The target was a DUF1048 domain-containing protein from an unclassified member of the Bacillota, and the sequence used may represent just one domain. The binding site lay mostly on helices, with a few loop residues, and mixed hydrophobic side chains with polar and charged ones.

Target sequence: MVEELMNRYWDMAMESGPDLEGFVKRAAAGEFGPVSRADITAFLREVEAITIANIETKASEGGVFARMKDEVIQETRAQINELIEKYGEM

The binder was a nanobody of 117 residues, which began as: EVQLVESGGGLVQPGGSLRLSCAASGGTLGFYALGWFRQAPGKEREFVAAIRPTTGRTAYADSVKGRFTISADNSKNTAYLQMNSLKPEDTAVYYCAKRYPFIGDDWGQGTLVTVSS

Predicted complex (target, then binder):
Amino acid sequence: MVEELMNRYWDMAMESGPDLEGFVKRAAAGEFGPVSRADITAFLREVEAITIANIETKASEGGVFARMKDEVIQETRAQINELIEKYGEM
Amino acid sequence: EVQLVESGGGLVQPGGSLRLSCAASGGTLGFYALGWFRQAPGKEREFVAAIRPTTGRTAYADSVKGRFTISADNSKNTAYLQMNSLKPEDTAVYYCAKRYPFIGDDWGQGTLVTVSS
Repeated sequence: MVEELMNRYWDMAMESGPDLEGFVKRAAAGEFGPVSRADITAFLREVEAITIANIETKASEGGVFARMKDEVIQETRAQINELIEKYGEM
Repeated sequence: EVQLVESGGGLVQPGGSLRLSCAASGGTLGFYALGWFRQAPGKEREFVAAIRPTTGRTAYADSVKGRFTISADNSKNTAYLQMNSLKPEDTAVYYCAKRYPFIGDDWGQGTLVTVSS
């Protein structure tokens, strides 16, 4: 399930840009078939891990982004936790 | 800092072909998509094509399906857009982008493609 959700999210995001809350809302509404709250949690934790890895990669390349790395990571974790609270299992 | 450098734009007659390149210097392969967008004068920027280099998955706008092909060379950190059967409607500035799931995209400066007889 997580891999299927990940591929669907990437297909959407490649064309339309990132809209994680909109995607999770559609998944919770059953648009992609039966998706449990546990599945949504696992998906969101994987998105979090990927996003943090990308932040680290961009930060290692220097610039203004490197100076803001910790703030961007903290914001990412906070956003993911909020979505898990709404749509997943805390 | 990562720079995206587009090349391959130019003037071409209708029915002609061009190949655009997008080189991502200073970066590593990661969890992102490389894509092409275009903007004609007085219009909004629109999606053209994208590829996930790690999986090879692609997406195309309906207006270019069958005419344009996107590919990636992971060893060179480069994406290519082969544009065939070009029409005057394809005239635009073409922008390369690295698109990430949650963080802001990186954009190139653009390369002009003009399709005119």

Numbering is sequential along each chain and follows no antibody scheme. All structures and binding effects here were model predictions, and experiments might show something different.

In the starting complex, the nanobody's CDR1 and CDR2 loops lay against the target's Trp10 and Met14, while CDR3 reached across to Leu20, Val47 and the helix bearing Asn54 and Lys58. Each mutant was compared with the incumbent, the best design up to that point.

## Mutant 1: Arg99Phe

Arg99Phe, in CDR3, lowered predicted affinity. The arginine had hydrogen-bonded to the backbone of target Met14 and packed against Met14 and Gly17. The mutant could not be placed reliably on the target. A phenyl ring cannot donate a conventional hydrogen bond, so loss of that polar anchor was a likely cause.

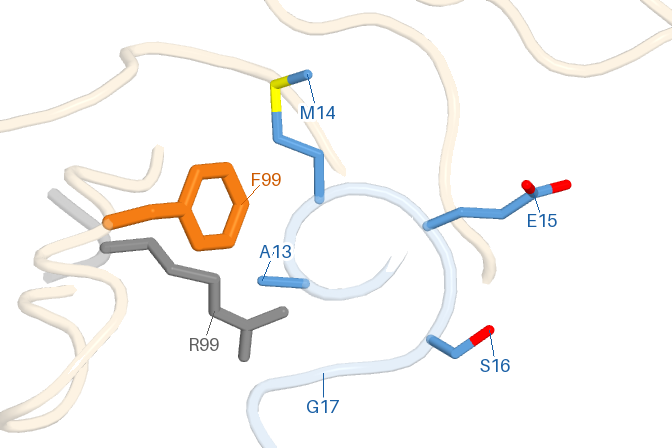
Arg99Phe beside target Met14 and Gly17, with the old side chain in gray, the new one in orange and target residues in blue. Dashes in these pictures mark polar contacts in a single prediction; the discussion ignores those that don't recur across predictions.

## Mutant 2: Phe102Asn and Ile103Gly

Phe102Asn with Ile103Gly gave a poorer predicted binder. In CDR3, Phe102 had rested against target Leu20, Val47, Thr51 and Gln79, and Ile103 against Asn54, Ile55 and Lys58. No dependable binding mode emerged. Both mutations removed hydrophobic surface, which probably mattered, although their effects could not be separated.

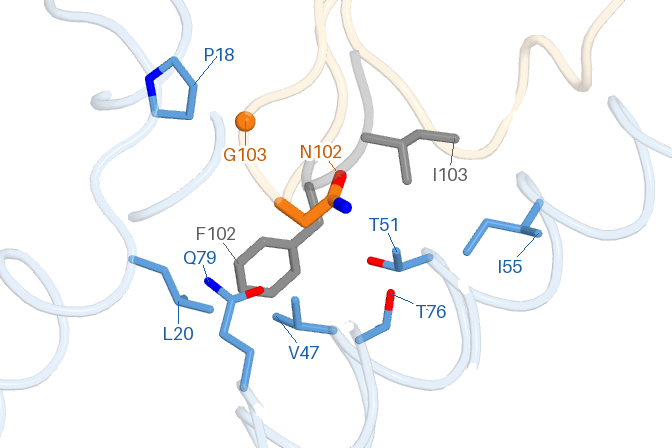
Phe102Asn and Ile103Gly near target Leu20, Val47, Thr51 and Ile55.

## Mutant 3: Tyr100Arg

Predicted affinity fell with Tyr100Arg. This CDR3 tyrosine had packed against target Asn54 and Lys58, and without it the model was unsure where the nanobody sat. An aromatic ring can lie comfortably along a lysine side chain, whereas arginine may have brought two positive charges too close together.

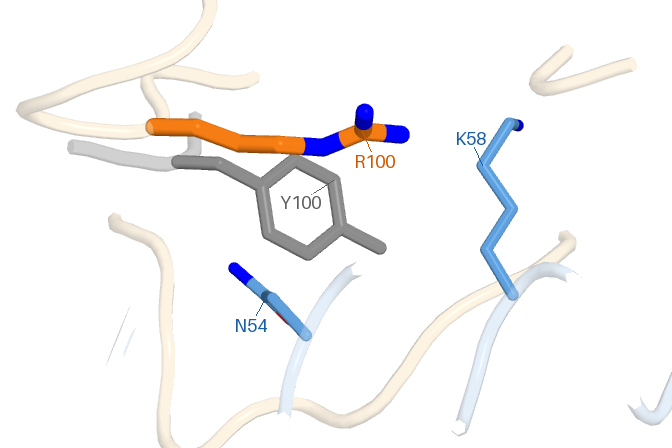
Tyr100Arg with target Asn54 and Lys58.

## Mutant 4: Arg52Met and Tyr100Thr

The pair Arg52Met and Tyr100Thr also made a poorer predicted binder. Arg52, in CDR2, had hydrogen-bonded to target Asn7 and leaned on Trp10 and Met14. Methionine lacks its polar tip, and threonine offers much less surface than Tyr100 had presented to target Asn54 and Lys58. The complex became uncertain, and either mutation could have been responsible.

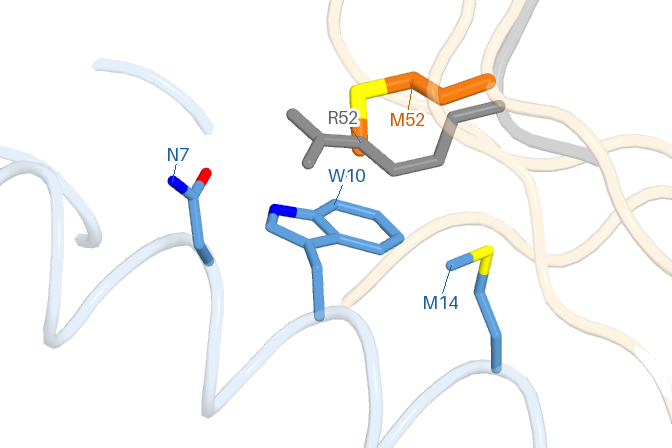
Arg52Met near target Asn7, Trp10 and Met14.

## Mutant 5: Phe31Leu and Tyr100Thr

With Phe31Leu and Tyr100Thr together, predicted affinity was lower. Phe31, in CDR1, had touched target Ile50, Ala53 and Asn54, and its backbone had hydrogen-bonded to Asn54. The new contacts could not be read with confidence. Tyr100Thr was shared with the previous mutant, which made it a suspect, but it was not tested alone.

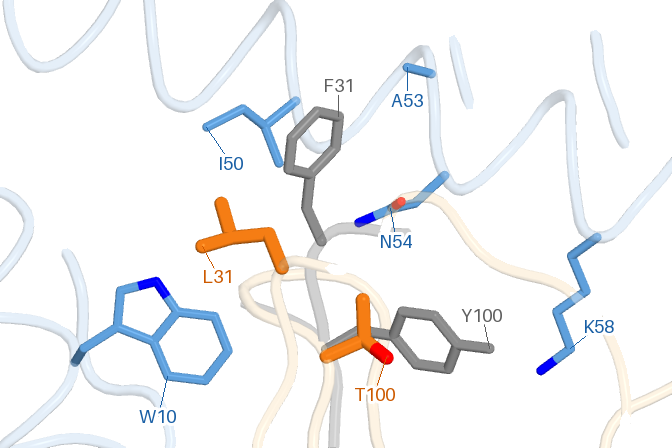
Phe31Leu and Tyr100Thr near target Ile50, Ala53, Asn54 and Lys58.

## Mutant 6: Arg52Lys

Arg52Lys on its own was a poorer predicted binder, with no well-defined position on the target. Lysine kept the positive charge, so charge alone evidently did not reproduce what arginine had done beside target Asn7, Trp10 and Met14. Its compact charged tip may have suited the tryptophan's surroundings less well than arginine's flat guanidinium group.

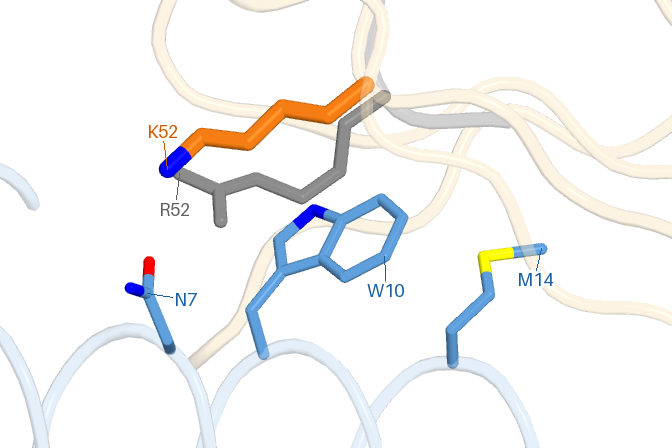
Arg52Lys with target Asn7, Trp10 and Met14.

## Mutant 7: Pro101Ser and Phe102Pro

Combining Pro101Ser and Phe102Pro reduced predicted affinity. Pro101, in CDR3, had packed on target Trp10 and accepted a backbone hydrogen bond from Tyr9. The mutant's placement was doubtful. Shifting the proline along by one residue could have reshaped the loop, and it also removed the ring that had reached target Leu20 and Val47.

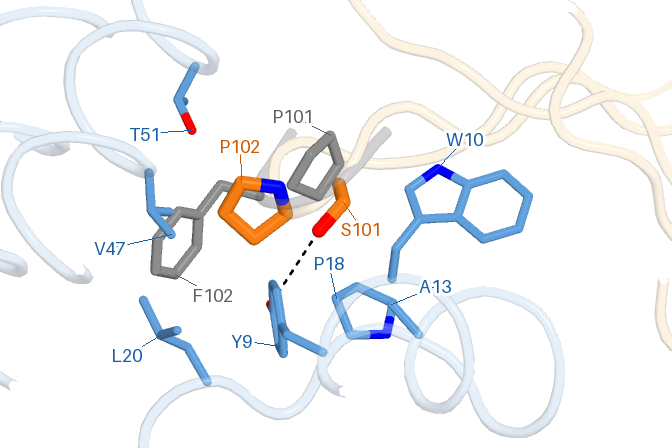
Pro101Ser and Phe102Pro near target Tyr9, Trp10, Leu20 and Val47.

## Mutant 8: Arg57Lys and Asp106Ser

A poorer predicted binder resulted from Arg57Lys with Asp106Ser. Both original residues had formed salt bridges, Arg57 in CDR2 with target Asp11 and Asp106 in CDR3 with target Lys58. Lysine could in principle preserve the first, but serine could not preserve the second. With no trustworthy complex to inspect, the cause remained open.

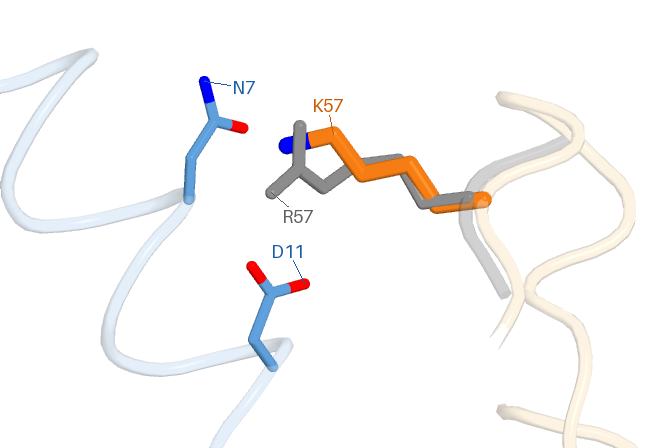
Arg57Lys beside target Asn7 and Asp11.

## Mutant 9: Gly104Leu and Asp106Gln

Gly104Leu and Asp106Gln, both in CDR3, lowered predicted affinity. Gly104 had only grazed target Lys58, while Asp106 had paired with its charge. The model did not settle on a convincing arrangement. Glutamine removed the negative charge, and leucine may have crowded the loop or restricted a bend that glycine allowed.

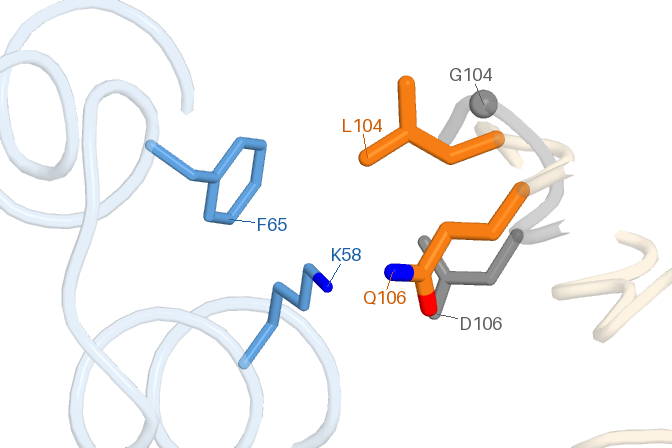
Gly104Leu and Asp106Gln near target Lys58 and Phe65.

## Mutant 10: Pro101Ile

Pro101Ile left predicted affinity essentially unchanged. Isoleucine kept the backbone hydrogen bond to target Tyr9 and the packing on Trp10, and it added packing against Tyr9 and Ile50. Proline's ring was therefore apparently dispensable when another hydrophobic side chain took its place. The extra contacts brought no clear gain, and the incumbent kept Pro101.

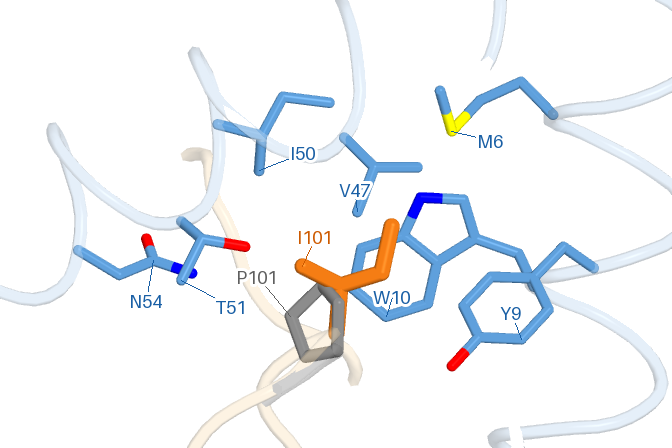
Pro101Ile among target Tyr9, Trp10 and Ile50.

## Mutant 11: Arg57Ser

Predicted affinity dropped with Arg57Ser. The arginine had packed against target Asn7 as well as pairing with Asp11, and the mutant had no reliable bound orientation. Serine is short and neutral, so it probably could replace neither interaction. This mutation showed that position 57 was sensitive even with the nanobody's Asp106 intact.

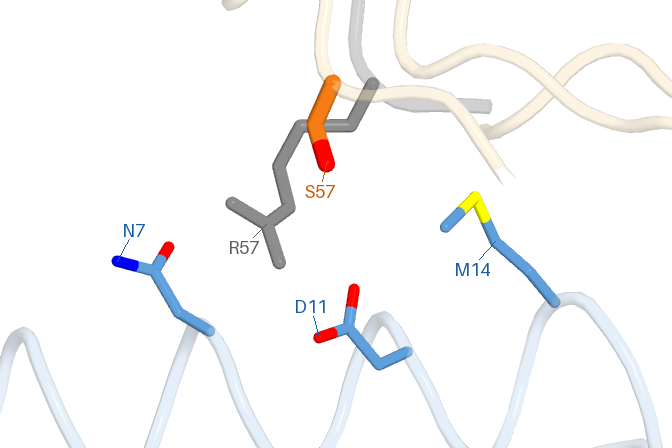
Arg57Ser near target Asn7, Asp11 and Met14.

## Mutant 12: Phe102Met

With Phe102Met, predicted affinity was much higher. Methionine retained the phenylalanine's contacts with target Leu20, Val47, Thr51 and Gln79, and also reached Thr76 and Ile80. A flexible, unbranched hydrophobic side chain probably followed the shape of this pocket better than a rigid ring did. The mutant became the incumbent, and Met102 was carried forward.

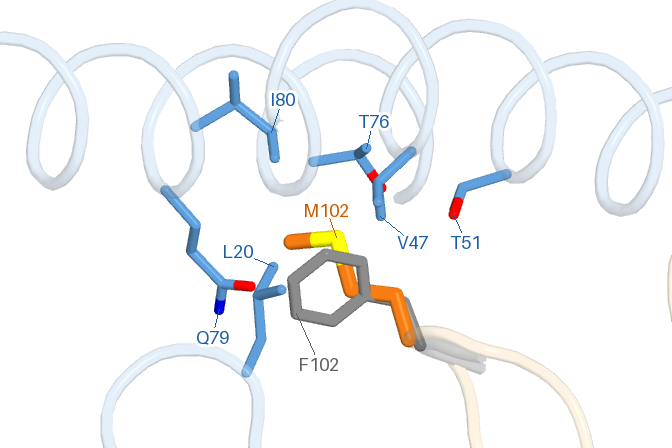
Phe102Met among target Leu20, Val47, Thr51, Thr76, Gln79 and Ile80.

## Mutant 13: Arg99Leu

Arg99Leu was a far poorer predicted binder than the new incumbent. There, Arg99 had hydrogen-bonded to the backbone of target Met14 and Glu15 and packed on Met14, Gly17 and Pro18. Leucine, like phenylalanine earlier, left the binding mode unresolved. Both results suggested a need for hydrogen-bond donors where the target helix ended and exposed its carbonyl groups.

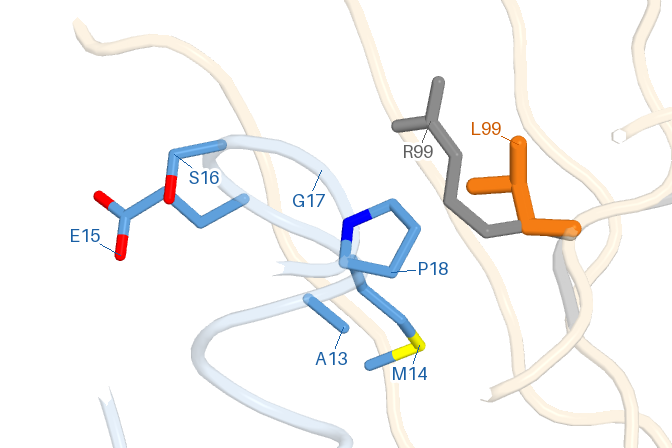
Arg99Leu beside target Met14, Glu15, Gly17 and Pro18.

## Mutant 14: Tyr32Leu and Asp106Thr

Tyr32Leu with Asp106Thr sharply lowered predicted affinity. Tyr32, in CDR1, had made only glancing contact with target Trp10, whereas Asp106 had held the salt bridge to target Lys58. The mutant could not be positioned with any assurance. The lost charge was the more visible explanation, but the tyrosine might also have supported the nanobody's own loops.

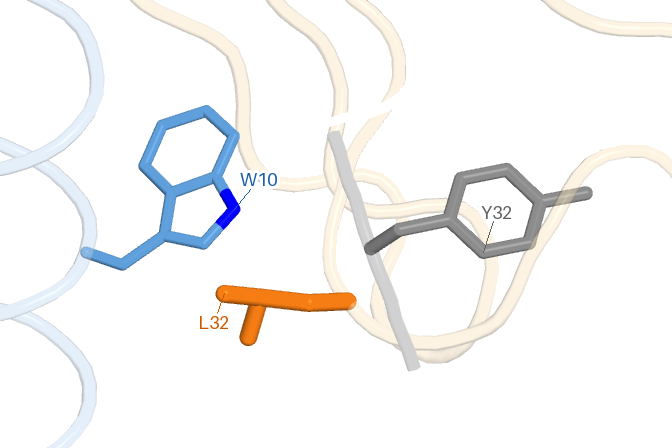
Tyr32Leu near target Trp10.

## Mutant 15: Ile103Val and Asp106Leu

Predicted affinity was much lower for Ile103Val with Asp106Leu, and the modelled complex was unreliable. Valine shortened a side chain that had packed on target Ile55, and leucine put a hydrocarbon where target Lys58 had found a countercharge. Every replacement of Asp106 had fared badly, though always alongside another mutation.

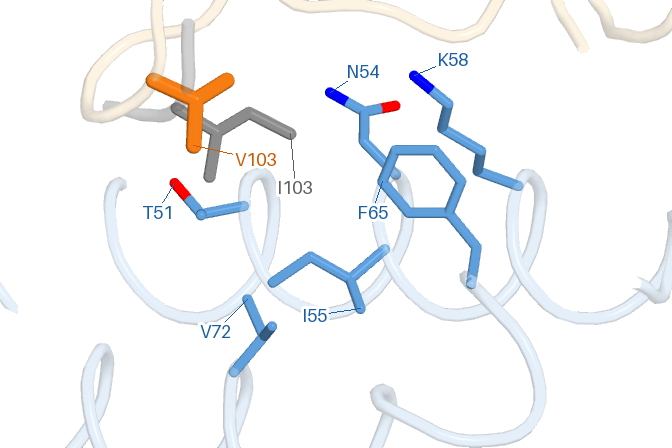
Ile103Val near target Asn54, Ile55, Lys58 and Phe65.

## Mutant 16: Ala33Phe

Ala33Phe, in CDR1, made a much poorer predicted binder. The alanine's methyl group had fitted against target Trp10 and Met14, and no credible complex was obtained with the ring in its place. Although those neighbours are hydrophobic, there was probably too little room for so large a side chain.

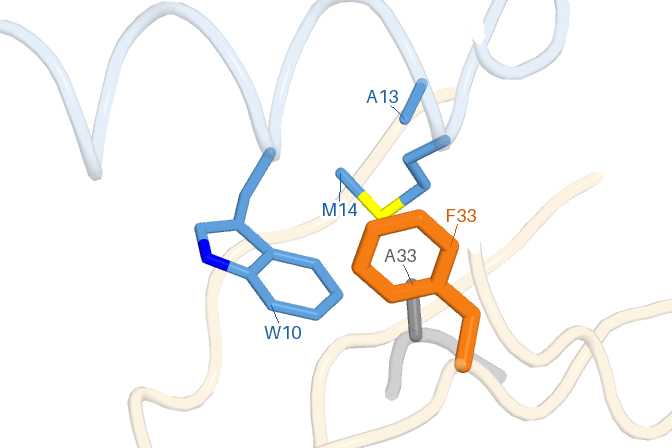
Ala33Phe against target Trp10, Ala13 and Met14.

## Mutant 17: Leu29Ser and Phe31Gly

Leu29Ser with Phe31Gly raised predicted affinity. In CDR1, Leu29 had made no consistent target contact, and Ser29 only brushed target Asn54. Gly31 gave up the ring's packing on target Ile50 and Ala53 but kept the backbone hydrogen bond to Asn54.

Elsewhere, the nanobody's Gly26 gained a backbone hydrogen bond to target Glu61, and its Ile103 gained packing on target Phe65. The smaller residues may have let the loops settle more favorably, but neither mutation could be credited alone. Both were carried into the new incumbent.

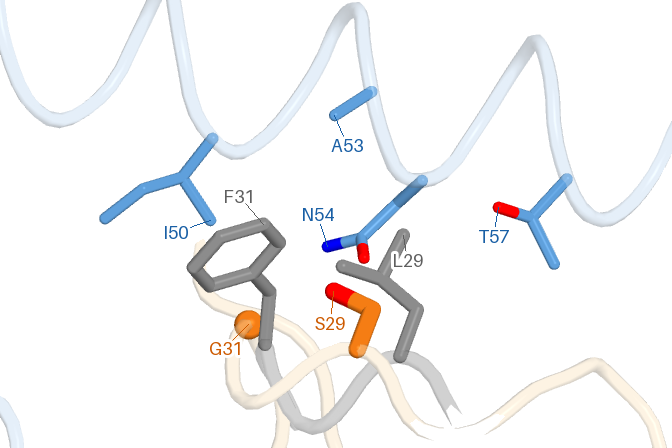
Leu29Ser and Phe31Gly near target Ile50, Ala53, Asn54 and Thr57.

## Mutant 18: Gly26Gln and Arg52Leu

Gly26Gln with Arg52Leu was about as good a predicted binder as the incumbent. Gln26 lost the backbone hydrogen bond to target Glu61 and barely reached that residue. Leu52 lost the hydrogen bond to target Asn7 but still packed on Trp10, while the nanobody's Ala59 gained contact with target Met14.

New packing may have offset the losses. Arginine at position 52 was thus replaceable in this setting, although the contacts did not explain why leucine was tolerated when the earlier lysine and methionine mutants had fared worse. Neither mutation was kept.

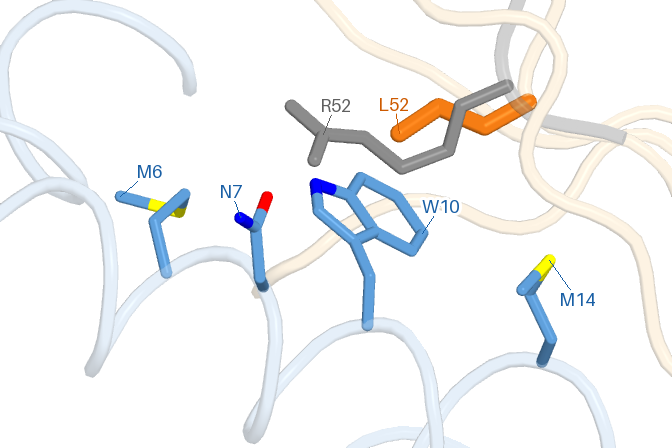
Arg52Leu near target Asn7, Trp10 and Met14.

## What the target asked of a binder

The best design overall was mutant 17, which carried Leu29Ser, Phe31Gly and Phe102Met. It was a far better predicted binder than the starting nanobody, and its interface was modelled with confidence.

Final sequence: EVQLVESGGGLVQPGGSLRLSCAASGGTSGGYALGWFRQAPGKEREFVAAIRPTTGRTAYADSVKGRFTISADNSKNTAYLQMNSLKPEDTAVYYCAKRYPMIGDDWGQGTLVTVSS

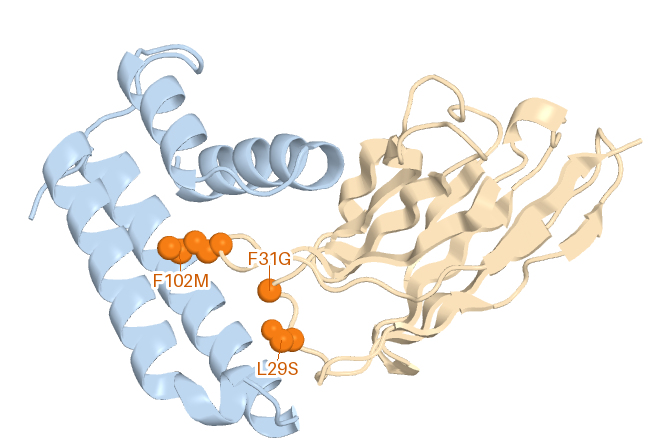
The whole final complex, with the target in pale blue, the binder in pale orange and side chains that differ from the start as orange spheres.

The predictions favored an interface carried largely by CDR3. At nanobody position 102 they preferred flexible, hydrophobic methionine, in the pocket formed by target Leu20, Val47, Thr51, Thr76, Gln79 and Ile80. Around it, Tyr100 lay against target Asn54 and Lys58, position 101 accepted proline or isoleucine beside target Trp10, and Ile103 packed on target Ile55, Lys58 and Phe65.

Polar anchors were favored as well: Arg99 for the target backbone from Ala13 to Glu15, Arg57 for target Asp11 and, on less direct evidence, Asp106 for target Lys58. Arg52 reached target Asn7 and Trp10, but its hydrogen bond appeared dispensable in at least one setting. In CDR1, the predictions favored small residues, with alanine at 33 and the combination of serine at 29 and glycine at 31.

The changes to avoid, according to these predictions, were a bulky ring at 33, a hydrophobic replacement at 99, arginine at 100, lysine at 52 and a short, neutral side chain at 57. Combinations that removed the charge at 106 or stripped hydrophobic bulk from 102 and 103 were also disfavored.